# Heavy- and light-chain substitutions against an antibiotic biosynthesis monooxygenase

The target is the antibiotic biosynthesis monooxygenase from Paludibaculum, possibly a single domain of it.

Target sequence: MIAQPGKEEMVRQELLSLIEPTRAEAGNVDYFLHESIESPGHFLFYENWVSEEALAEHAQTPYLQRLGSLVPVMLTGAPRLFKLRRLA

Starting antibody Fv, heavy and light chains: VH: QVQLVQSGAEVKKPGASVKVSCRASGYSITDFLMSWVRQAPGQGLEWMGWISAAAEATDYSQKLQGRVTMTTDTSTNTVYMELRTLQSDDTAVYYCARLLLNIFSEGGRGTLDVWGQGTTVTVSS VL: DVVMTQSPLSLPVTLGQPASISCRSSQSLLDSYGNNYLNWFQQGPGQSPRRLIYKASTRASGVPDRFSGSGSGTDFTLKISRVEAEDVGVYYCMQTFQSPYTFGGGTKVEIK

Structure prediction before any mutation:
Amino acid sequence: MIAQPGKEEMVRQELLSLIEPTRAEAGNVDYFLHESIESPGHFLFYENWVSEEALAEHAQTPYLQRLGSLVPVMLTGAPRLFKLRRLA
Amino acid sequence: QVQLVQSGAEVKKPGASVKVSCRASGYSITDFLMSWVRQAPGQGLEWMGWISAAAEATDYSQKLQGRVTMTTDTSTNTVYMELRTLQSDDTAVYYCARLLLNIFSEGGRGTLDVWGQGTTVTVSS
Amino acid sequence: DVVMTQSPLSLPVTLGQPASISCRSSQSLLDSYGNNYLNWFQQGPGQSPRRLIYKASTRASGVPDRFSGSGSGTDFTLKISRVEAEDVGVYYCMQTFQSPYTFGGGTKVEIK
């Protein structure tokens, strides 16, 4: 996720607000927010979910839907999703 | 329980305006986009546009651009649609419908998951 | 604009028999994640539309399993495995892939 220029603090606060409600979801295993050291305003979530269904339910929550509705005014584009298999 | 309750039927003359309300319950309008869809008598469905209360942003169908305005009142959890310069072919049932986004896709891709009961607007001379 | 074409326009069916409705789009509705932004709605007589299927094949909550959606890209199908009296009404496909969102012309399902 990449904040629009001048929106970096707004984006940081909106993403931080997702942490507590997300970790309370029954399907959430891990949910960590990172900001790039080299590129302030570039954000990354490391997430682990019990199933793809749990991730899909998460995406439909009011707080994720709110994030989606704000993309045009605070992010340079839609968030990118990478589904990964843990090797180590 | 999520519900959308719309204002009552309206009869208007050509050239007038109409403002239809859509009150949401069971969720906050700042969390989801709201679309408007209309259906002329005996016809199919036509998308009119959407509004984001959180972003204070709209996307209107180009056919209606310049005649339609969508607004919100977060204190009453209500979305409004105003259509100006009414003509007889604006006679229709007007629906509000909640847009459920796919947040990993651009362009407001998603689905309309909850619909209001509809508001009949009749434009007659 | 994406043009959505439904067939047939009218579908008289016998209770208990299957029904099938076709929807075609003028361009692909498939995104890079493999999702098709094709929706199916049912509008009963005198009622507002209700969602049946989204993402081409996912049933909405509360929709009976006799309804199923299939297809990808530009060609989509809604099937009712065993028509019941409550299934009468007009069925619409809708794309939500790009603005302006557009609907098919509708298919009226009625009991013979």
């Amino acid at each position: 996720m990449i904040a629009q220029p001048g929106k970096e603090e707004m984006v940081r606060q909106e993403l931080l607000s997702l942490i507590e409600p997300t970790r309370a979801e029954a399907g959430n295993v891990d949910y960590f927010l990172h900001e790039s050291i080299e590129s302030p305003g570039h954000f990354l979530f490391y997430e682990n979910w019990v199933s793809e269904e749990a991730l899909a339910e998460h995406a439909q929550t009011p707080y994720l839907q709110r994030l989606g509705s704000l993309v045009p005014v605070m992010l340079t584009g839609a968030p990118r999703l990478f589904k990964l298999r843990r090797l180590a | 329980q999520v519900q959308l309750v719309q204002s009552g039927a309206e009869v208007k003359k050509p050239g007038a305006s109409v403002k239809v309300s859509c009150r949401a319950s069971g969720y906050s309008i700042t969390d989801f986009l709201m679309s408007w869809v209309r259906q002329a008598p005996g016809q199919g469905l036509e998308w009119m546009g959407w509004i984001s209360a959180a972003a204070e942003a709209t996307d209107y169908s180009q056919k209606l651009q310049g005649r339609v305005t969508m607004t919100t009142d977060t204190s009453t959890n209500t979305v409004y649609m105003e259509l100006r310069t009414l003509q007889s072919d604006d006679t229709a049932v007007y629906y509000c419908a909640r847009l459920l986004l796919n947040i990993f896709s651009e362009g407001g891709r998603g689905t309309l998951d909850v619909w209001g009961q509809g508001t009949t607007v009749t434009v007659s001379s | 604009d994406v043009v959505m074409t439904q067939s047939p326009l009218s579908l008289p069916v016998t209770l208990g028999q299957p029904a099938s409705i076709s929807c075609r789009s003028s361009q692909s509705l498939l995104d890079s994640y493999g999702n098709n932004y094709l929706n199916w709605f049912q509008q009963g007589p005198g009622q507002s539309p209700r969602r049946l299927i989204y993402k081409a094949s996912t049933r909405a909550s509360g929709v009976p399993d006799r309804f199923s959606g299939s297809g990808s890209g530009t060609d989509f199908t809604l099937k009712i495995s065993r028509v019941e009296a409550e299934d009468v009404g007009v069925y619409y496909c809708m794309q939500t892939f790009q603005s302006p969102y557009t609907f098919g012309g509708g298919t009226k399902v009625e009991i013979k």

Every structure and every effect described here is computed, and none has been measured in a laboratory. Residues are numbered sequentially along each chain, not by an antibody numbering scheme.

## Heavy Ala55Gln/Ile103Tyr with light Tyr33Asn

In the computational model, does heavy Ala55Gln/Ile103Tyr with light Tyr33Asn tighten or loosen the complex with the target?

It is predicted to loosen the complex, so the parent sequence stays as it is. In CDR-H2, heavy Ala55 packs on target Val73; Gln55 keeps that contact and adds a side-chain hydrogen bond to the backbone of target Ser69, while nearby heavy Ser52 loses its own bond there. In CDR-H3, heavy Ile103 sits against target Leu64 and Gly68. Tyr103 leaves Gly68, packs on target Leu55, His58, Ala59 and Leu64, and hydrogen-bonds to target Glu47. In CDR-L1, light Asn33 loses Tyr33's contacts with target Leu81. Perhaps the bulkier Tyr103 fits less well beside Gly68, but the three substitutions come together and none can be singled out.

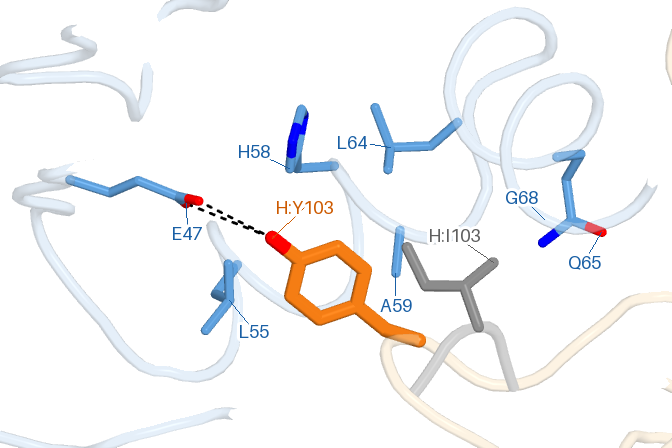
Heavy Ile103Tyr near target Glu47, Leu55, His58, Ala59, Leu64, Gln65 and Gly68, with the old side chain in gray, the new one in orange and the target's residues in blue. These views use one predicted model apiece and draw its polar contacts as dashes; the text counts only contacts that most of the models share.

## Heavy Ser105Ile

Would heavy Ser105Ile leave the binder binding the target any differently from the parent sequence?

No, the predicted binding is essentially the same, and the substitution is not carried forward. Heavy Ser105 lies in CDR-H3 and only grazes target Ala78. Ile105 does the same. The larger, greasier side chain probably gains little because it finds no firm contact to make.

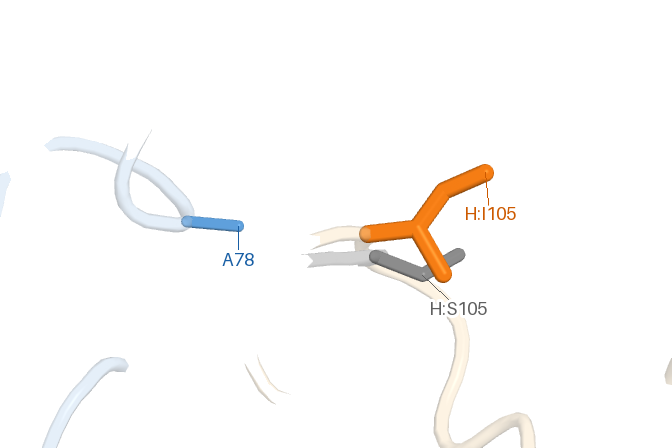
Heavy Ser105Ile beside target Ala78.

## Light Tyr33Arg

Which better describes the light Tyr33Arg mutant: a stronger binder than the parent sequence, or a weaker one?

Neither; it is predicted to bind equivalently, and the parent sequence keeps its Tyr33. This CDR-L1 residue packs on target Leu81 and hydrogen-bonds through its side chain to the Leu81 backbone. Arg33 does both as well. A long side chain that can both pack and hydrogen-bond seems able to stand in for Tyr here, though Arg brings a positive charge and no aromatic ring.

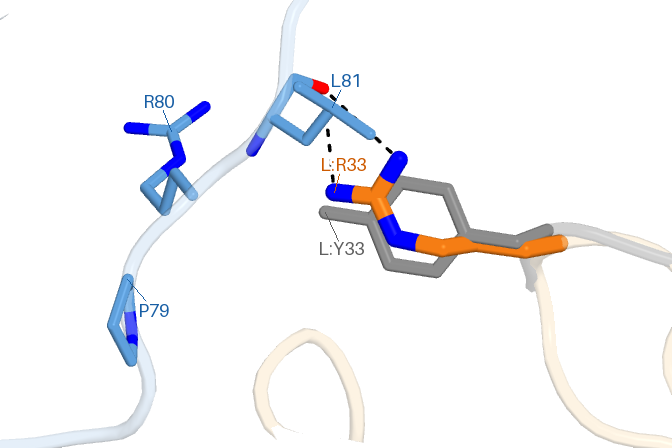
Light Tyr33Arg beside target Pro79, Arg80 and Leu81.

## Light Tyr54Asn

In the computational model, does light Tyr54Asn tighten or loosen the complex with the target?

Neither; the modelled complex holds about as well as before, and the substitution is not kept. Light Tyr54 is a framework residue at the edge of the interface, with only a marginal contact to target Gln60. The shorter Asn54 has no lasting contact at all. Presumably so slight a touch contributes little, so losing it costs little.

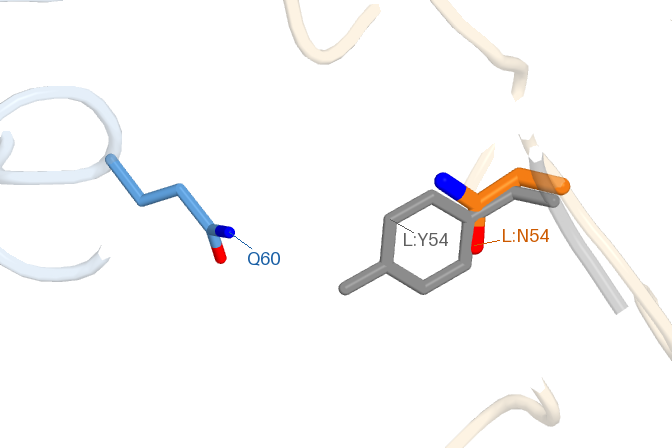
Light Tyr54Asn near target Gln60.

## Heavy Asp31Asn/Phe32Thr/Ser52Lys

Would heavy Asp31Asn/Phe32Thr/Ser52Lys leave the binder binding the target any differently from the parent sequence?

Yes, far more weakly, according to the prediction, and the parent sequence is retained. In CDR-H1, heavy Asp31 packs on target Pro62 and Arg66 and shares a backbone-to-backbone hydrogen bond with Arg66, while Phe32 packs on target Pro62 and Gln65. In CDR-H2, the Ser52 side chain hydrogen-bonds to the backbone of target Ser69. For the mutant, the model finds no placement reliable enough to read contacts from. Thr32 is smaller than Phe and has no ring, which may matter, but this mutant alone cannot divide the loss among its three changes.

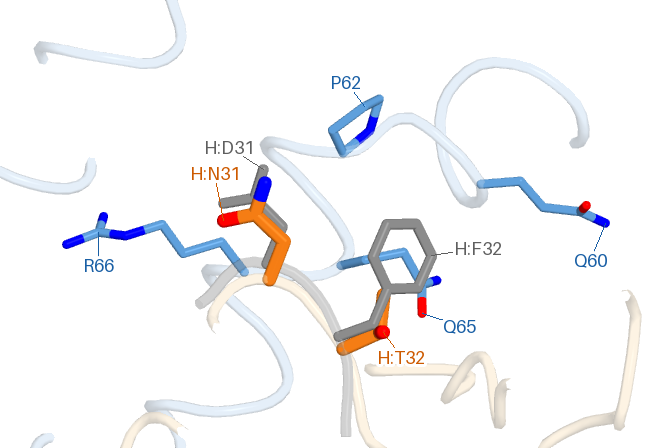
Heavy Asp31Asn and Phe32Thr near target Gln60, Pro62, Gln65 and Arg66.

## Heavy Phe32Gly/Glu106Asp with light Tyr33Asp

Which better describes the heavy Phe32Gly/Glu106Asp mutant with light Tyr33Asp: a stronger binder than the parent sequence, or a weaker one?

A weaker one, by a wide predicted margin, so nothing changes in the parent sequence. Heavy Phe32 gives up its ring, and with it the means to pack on target Pro62 and Gln65. Heavy Glu106, in CDR-H3, packs on target Ala78 and becomes one carbon shorter as Asp. Light Tyr33, which contacts target Leu81, becomes a small, negatively charged residue. Again the model offers no trustworthy arrangement of the mutant. Losing the Phe side chain is a plausible contributor, but the combination does not isolate it.

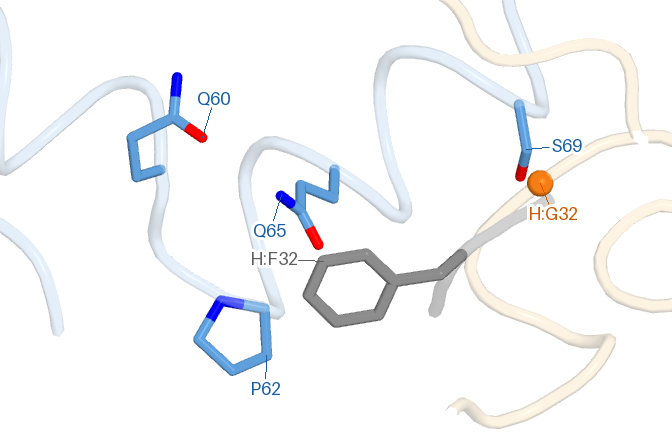
Heavy Phe32Gly near target Gln60, Pro62, Gln65 and Ser69.

## Heavy Asp31Asn

In the computational model, does heavy Asp31Asn, made alone, tighten or loosen the complex with the target?

Neither; the modelled complex is essentially unchanged, and Asp31 stays. Asn31 still packs on target Pro62 and Arg66 and keeps the backbone-to-backbone hydrogen bond with Arg66. Light Tyr33 also picks up a hydrogen bond to target Arg80, without visible benefit. Asn is nearly the same size as Asp but uncharged, so the negative charge probably matters little beside Arg66.

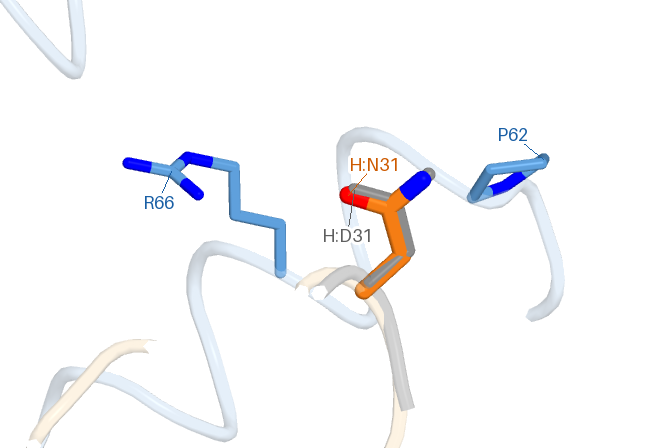
Heavy Asp31Asn beside target Pro62 and Arg66.

## Heavy Ala57Leu

Would heavy Ala57Leu leave the binder binding the target any differently from the parent sequence?

Yes, more strongly, the model predicts, and Leu57 joins the parent sequence. Heavy Ala57, in CDR-H2, makes no lasting contact with the target. Leu57 packs on target Pro72 and Val73. Light Tyr54 gains a hydrogen bond to target Gln60, while heavy Ser52 loses its bond to the Ser69 backbone. The likeliest reason for the gain is that a larger nonpolar side chain now covers nonpolar target surface that Ala is too short to reach.

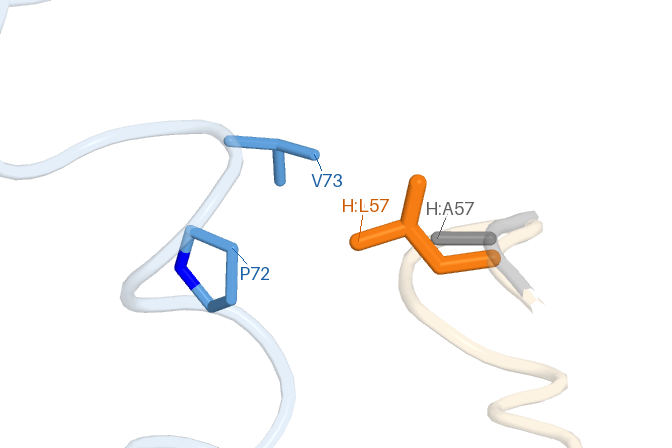
Heavy Ala57Leu beside target Pro72 and Val73.

## Heavy Gly108Gln

Which better describes the heavy Gly108Gln mutant: a stronger binder than the parent sequence, or a weaker one?

A stronger binder, by prediction, so the parent sequence now carries both Leu57 and Gln108. Heavy Gly108, in CDR-H3, has no side chain and no steady contact with the target. Gln108 packs on target Pro72, the same residue that heavy Leu57 touches. The added contact probably accounts for the gain; no new hydrogen bond appears.

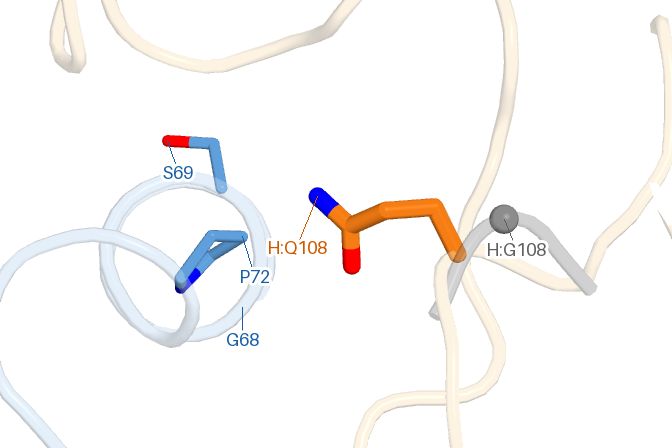
Heavy Gly108Gln near target Gly68, Ser69 and Pro72.

## Heavy Ala54Gly/Ser105Asn with light Tyr33Ser

In the computational model, does heavy Ala54Gly/Ser105Asn with light Tyr33Ser tighten or loosen the complex with the target?

It is predicted to loosen the complex, and the parent sequence stands. Heavy Ala54, in CDR-H2, packs on target Leu70, whereas Gly54 only brushes it. Heavy Asn105 makes light contact with target Ala78 and Pro79, little more than Ser105 does with Ala78. Light Ser33 is too short to keep Tyr33's contacts with target Leu81. Lost packing at Leu70 and Leu81 may explain the result, but the mutant does not show how much each substitution costs.

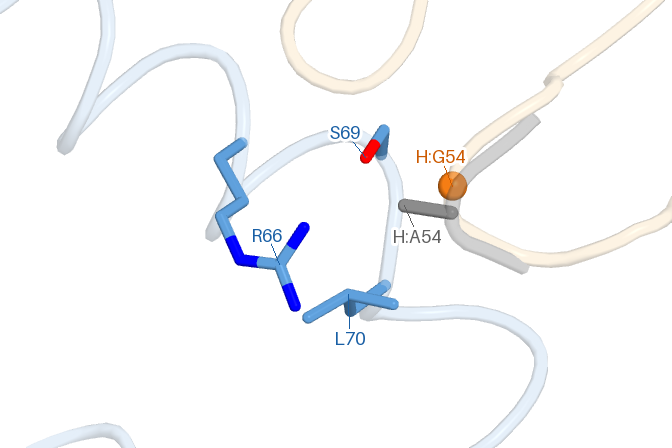
Heavy Ala54Gly near target Arg66, Ser69 and Leu70.

## Heavy Leu57Ala/Gln108Gly with light Tyr33Lys

Would heavy Leu57Ala/Gln108Gly with light Tyr33Lys leave the binder binding the target any differently from the parent sequence?

Yes, far more weakly in the prediction, and all three parent residues stay. The heavy-chain changes restore the starting residues, so the packing on target Pro72 and Val73 disappears. Light Lys33 merely skims target Leu81 and loses Tyr33's hydrogen bond to its backbone. Undoing two substitutions that each helped when made alone probably explains much of the drop; the share due to Lys33 remains open.

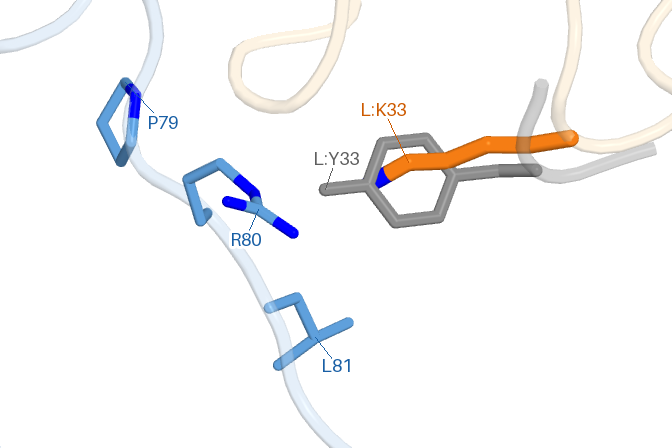
Light Tyr33Lys near target Pro79, Arg80 and Leu81.

## Heavy Leu33Ile/Phe104Asn/Ser105Ala

Which better describes the heavy Leu33Ile/Phe104Asn/Ser105Ala mutant: a stronger binder than the parent sequence, or a weaker one?

A stronger binder, the model predicts, and all three substitutions enter the parent sequence. Heavy Ile33, in CDR-H1, packs on target Ser69 just as Leu33 does. In CDR-H3, Phe104 packs on target Pro79 and Leu81; Asn104 keeps the Leu81 contact and hydrogen-bonds through its side chain to the Pro79 backbone. Ala105 grazes target Ala78, as Ser105 does, and heavy Leu101 adds packing on target Ser69. The polar Asn side chain may help through its new hydrogen bond, but the gain belongs to the trio until the changes are separated.

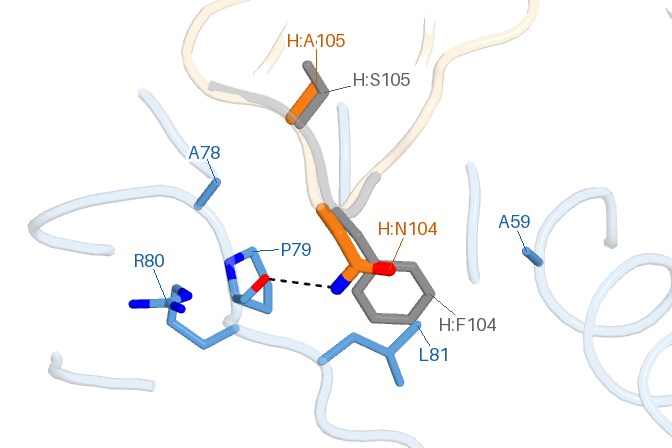
Heavy Phe104Asn and Ser105Ala near target Ala59, Ala78, Pro79, Arg80 and Leu81.

## Heavy Phe32Ser

In the computational model, does heavy Phe32Ser tighten or loosen the complex with the target?

It loosens the predicted complex severely, so Phe32 remains. Ser32 keeps no steady contact with the target, whereas Phe32 packs on target Pro62 and Gln65. With nothing else changed, the loss belongs to this position. The inference is that a small polar side chain cannot replace the broad nonpolar surface of Phe.

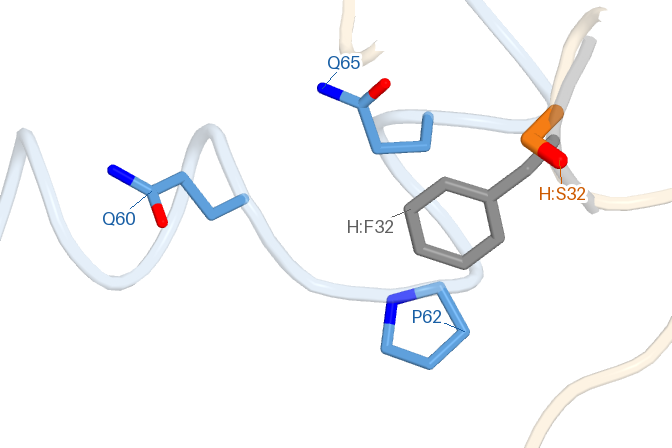
Heavy Phe32Ser near target Gln60, Pro62 and Gln65.

## Heavy Phe32Tyr

Would heavy Phe32Tyr leave the binder binding the target any differently from the parent sequence?

No, essentially no differently, by prediction, and Phe32 is kept. Tyr32 still packs on target Pro62 and Gln65, and its side chain adds a hydrogen bond to the backbone of target Gln60. The preserved aromatic ring probably maintains binding. Why the extra bond brings no gain is not clear from the contacts.

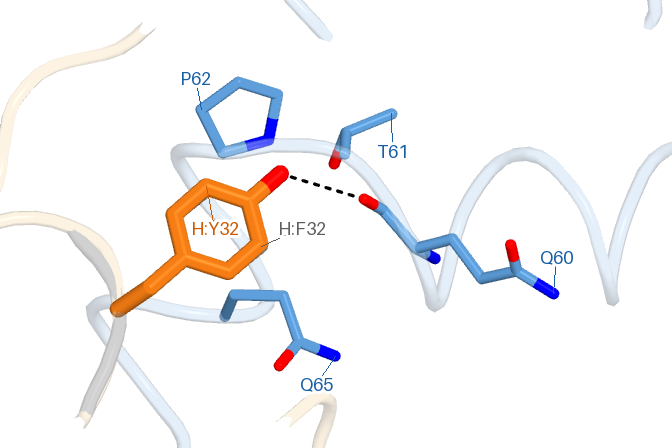
Heavy Phe32Tyr near target Gln60, Thr61, Pro62 and Gln65.

## Light Tyr33Leu

Which better describes the light Tyr33Leu mutant: a stronger binder than the parent sequence, or a weaker one?

Neither; it is predicted to bind equivalently, and Tyr33 stays. Leu33 has no steady contact with the target, so both the packing on Leu81 and the hydrogen bond to its backbone are gone. The contacts alone would suggest a loss. That none appears implies that Tyr33's contacts add little to the predicted strength.

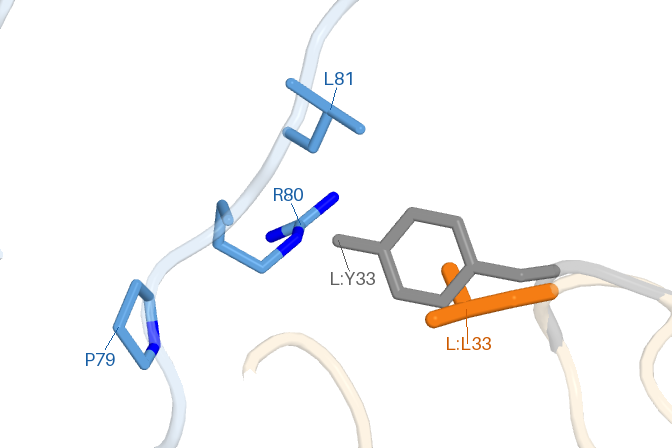
Light Tyr33Leu near target Pro79, Arg80 and Leu81.

## Heavy Asp31Leu/Leu57Lys/Ile103Leu

In the computational model, does heavy Asp31Leu/Leu57Lys/Ile103Leu tighten or loosen the complex with the target?

It loosens the complex greatly, the model predicts, and the parent sequence is unchanged. Yet most contacts survive. Leu31 retains those with target Pro62 and Arg66, including the backbone hydrogen bond, and Lys57 still packs on target Pro72 and Val73. Leu103 keeps target Leu64 but trades Gly68 for Ala59. Placing a charged Lys against nonpolar Pro72 and Val73 may be unfavorable, but the contacts do not account for so large a drop, and no single substitution can be blamed.

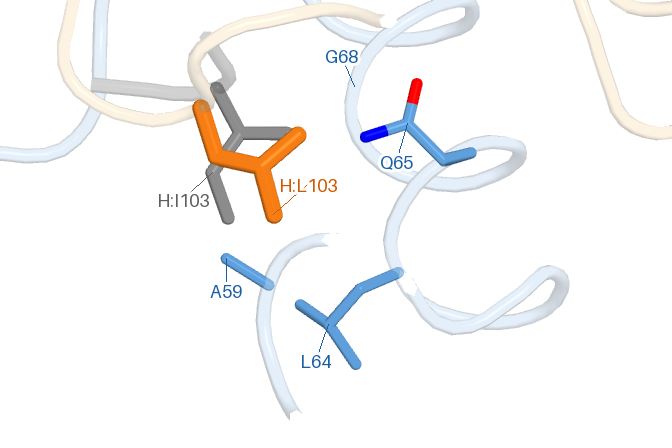
Heavy Ile103Leu near target Ala59, Leu64, Gln65 and Gly68.

## The best design

The best design carries heavy Leu33Ile, Ala57Leu, Phe104Asn, Ser105Ala and Gly108Gln, with the light chain unchanged. It is predicted to bind far more strongly than the starting antibody.

Final heavy and light chains: VH: QVQLVQSGAEVKKPGASVKVSCRASGYSITDFIMSWVRQAPGQGLEWMGWISAAAELTDYSQKLQGRVTMTTDTSTNTVYMELRTLQSDDTAVYYCARLLLNINAEGQRGTLDVWGQGTTVTVSS VL: DVVMTQSPLSLPVTLGQPASISCRSSQSLLDSYGNNYLNWFQQGPGQSPRRLIYKASTRASGVPDRFSGSGSGTDFTLKISRVEAEDVGVYYCMQTFQSPYTFGGGTKVEIK

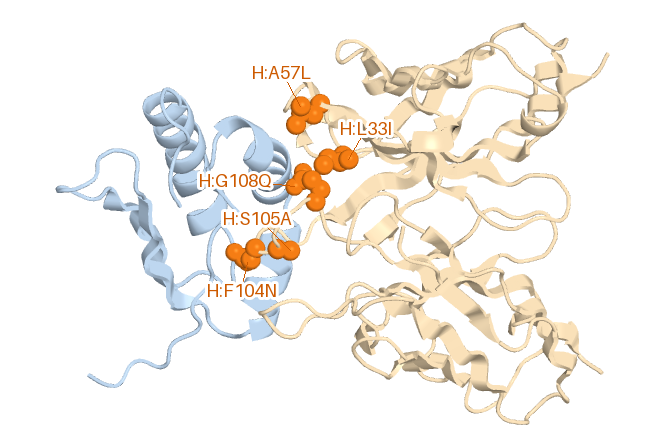
The whole final complex, with the target in pale blue, the binder in pale orange and the side chains that differ from the start as orange spheres.

## What this target wants from a binder

The predictions favor a mostly heavy-chain interface. The clearest requirement is an aromatic residue at heavy 32, against target Pro62 and Gln65: Phe and Tyr perform alike, Ser alone is severely damaging, and Thr and Gly appear only in mutants that fare far worse.

Around target Pro72 and Val73, the model rewards added reach: Leu at heavy 57 and Gln at heavy 108 each help alone. Lys57 is best avoided for now, although its one test includes other changes. At heavy 104, Asn is favored as part of a successful trio, not as a proven single improvement.

Keeping Ile at heavy 103, near target Leu64 and Gly68, and small Ala residues at heavy 54 and 55, near target Leu70 and Val73, is the cautious choice. Their replacements appear only in weaker combinations. Heavy Leu100 and Leu101 also contact the target, but their side chains are never varied, so their needs remain untested.

Other positions look more forgiving. Heavy 31 accepts Asn, and light 33 accepts Arg or Leu; small or acidic residues and Lys at light 33 occur only in weaker combinations, which leaves their own effects uncertain. A new contact is therefore a reason to test a substitution, not a guarantee of tighter predicted binding.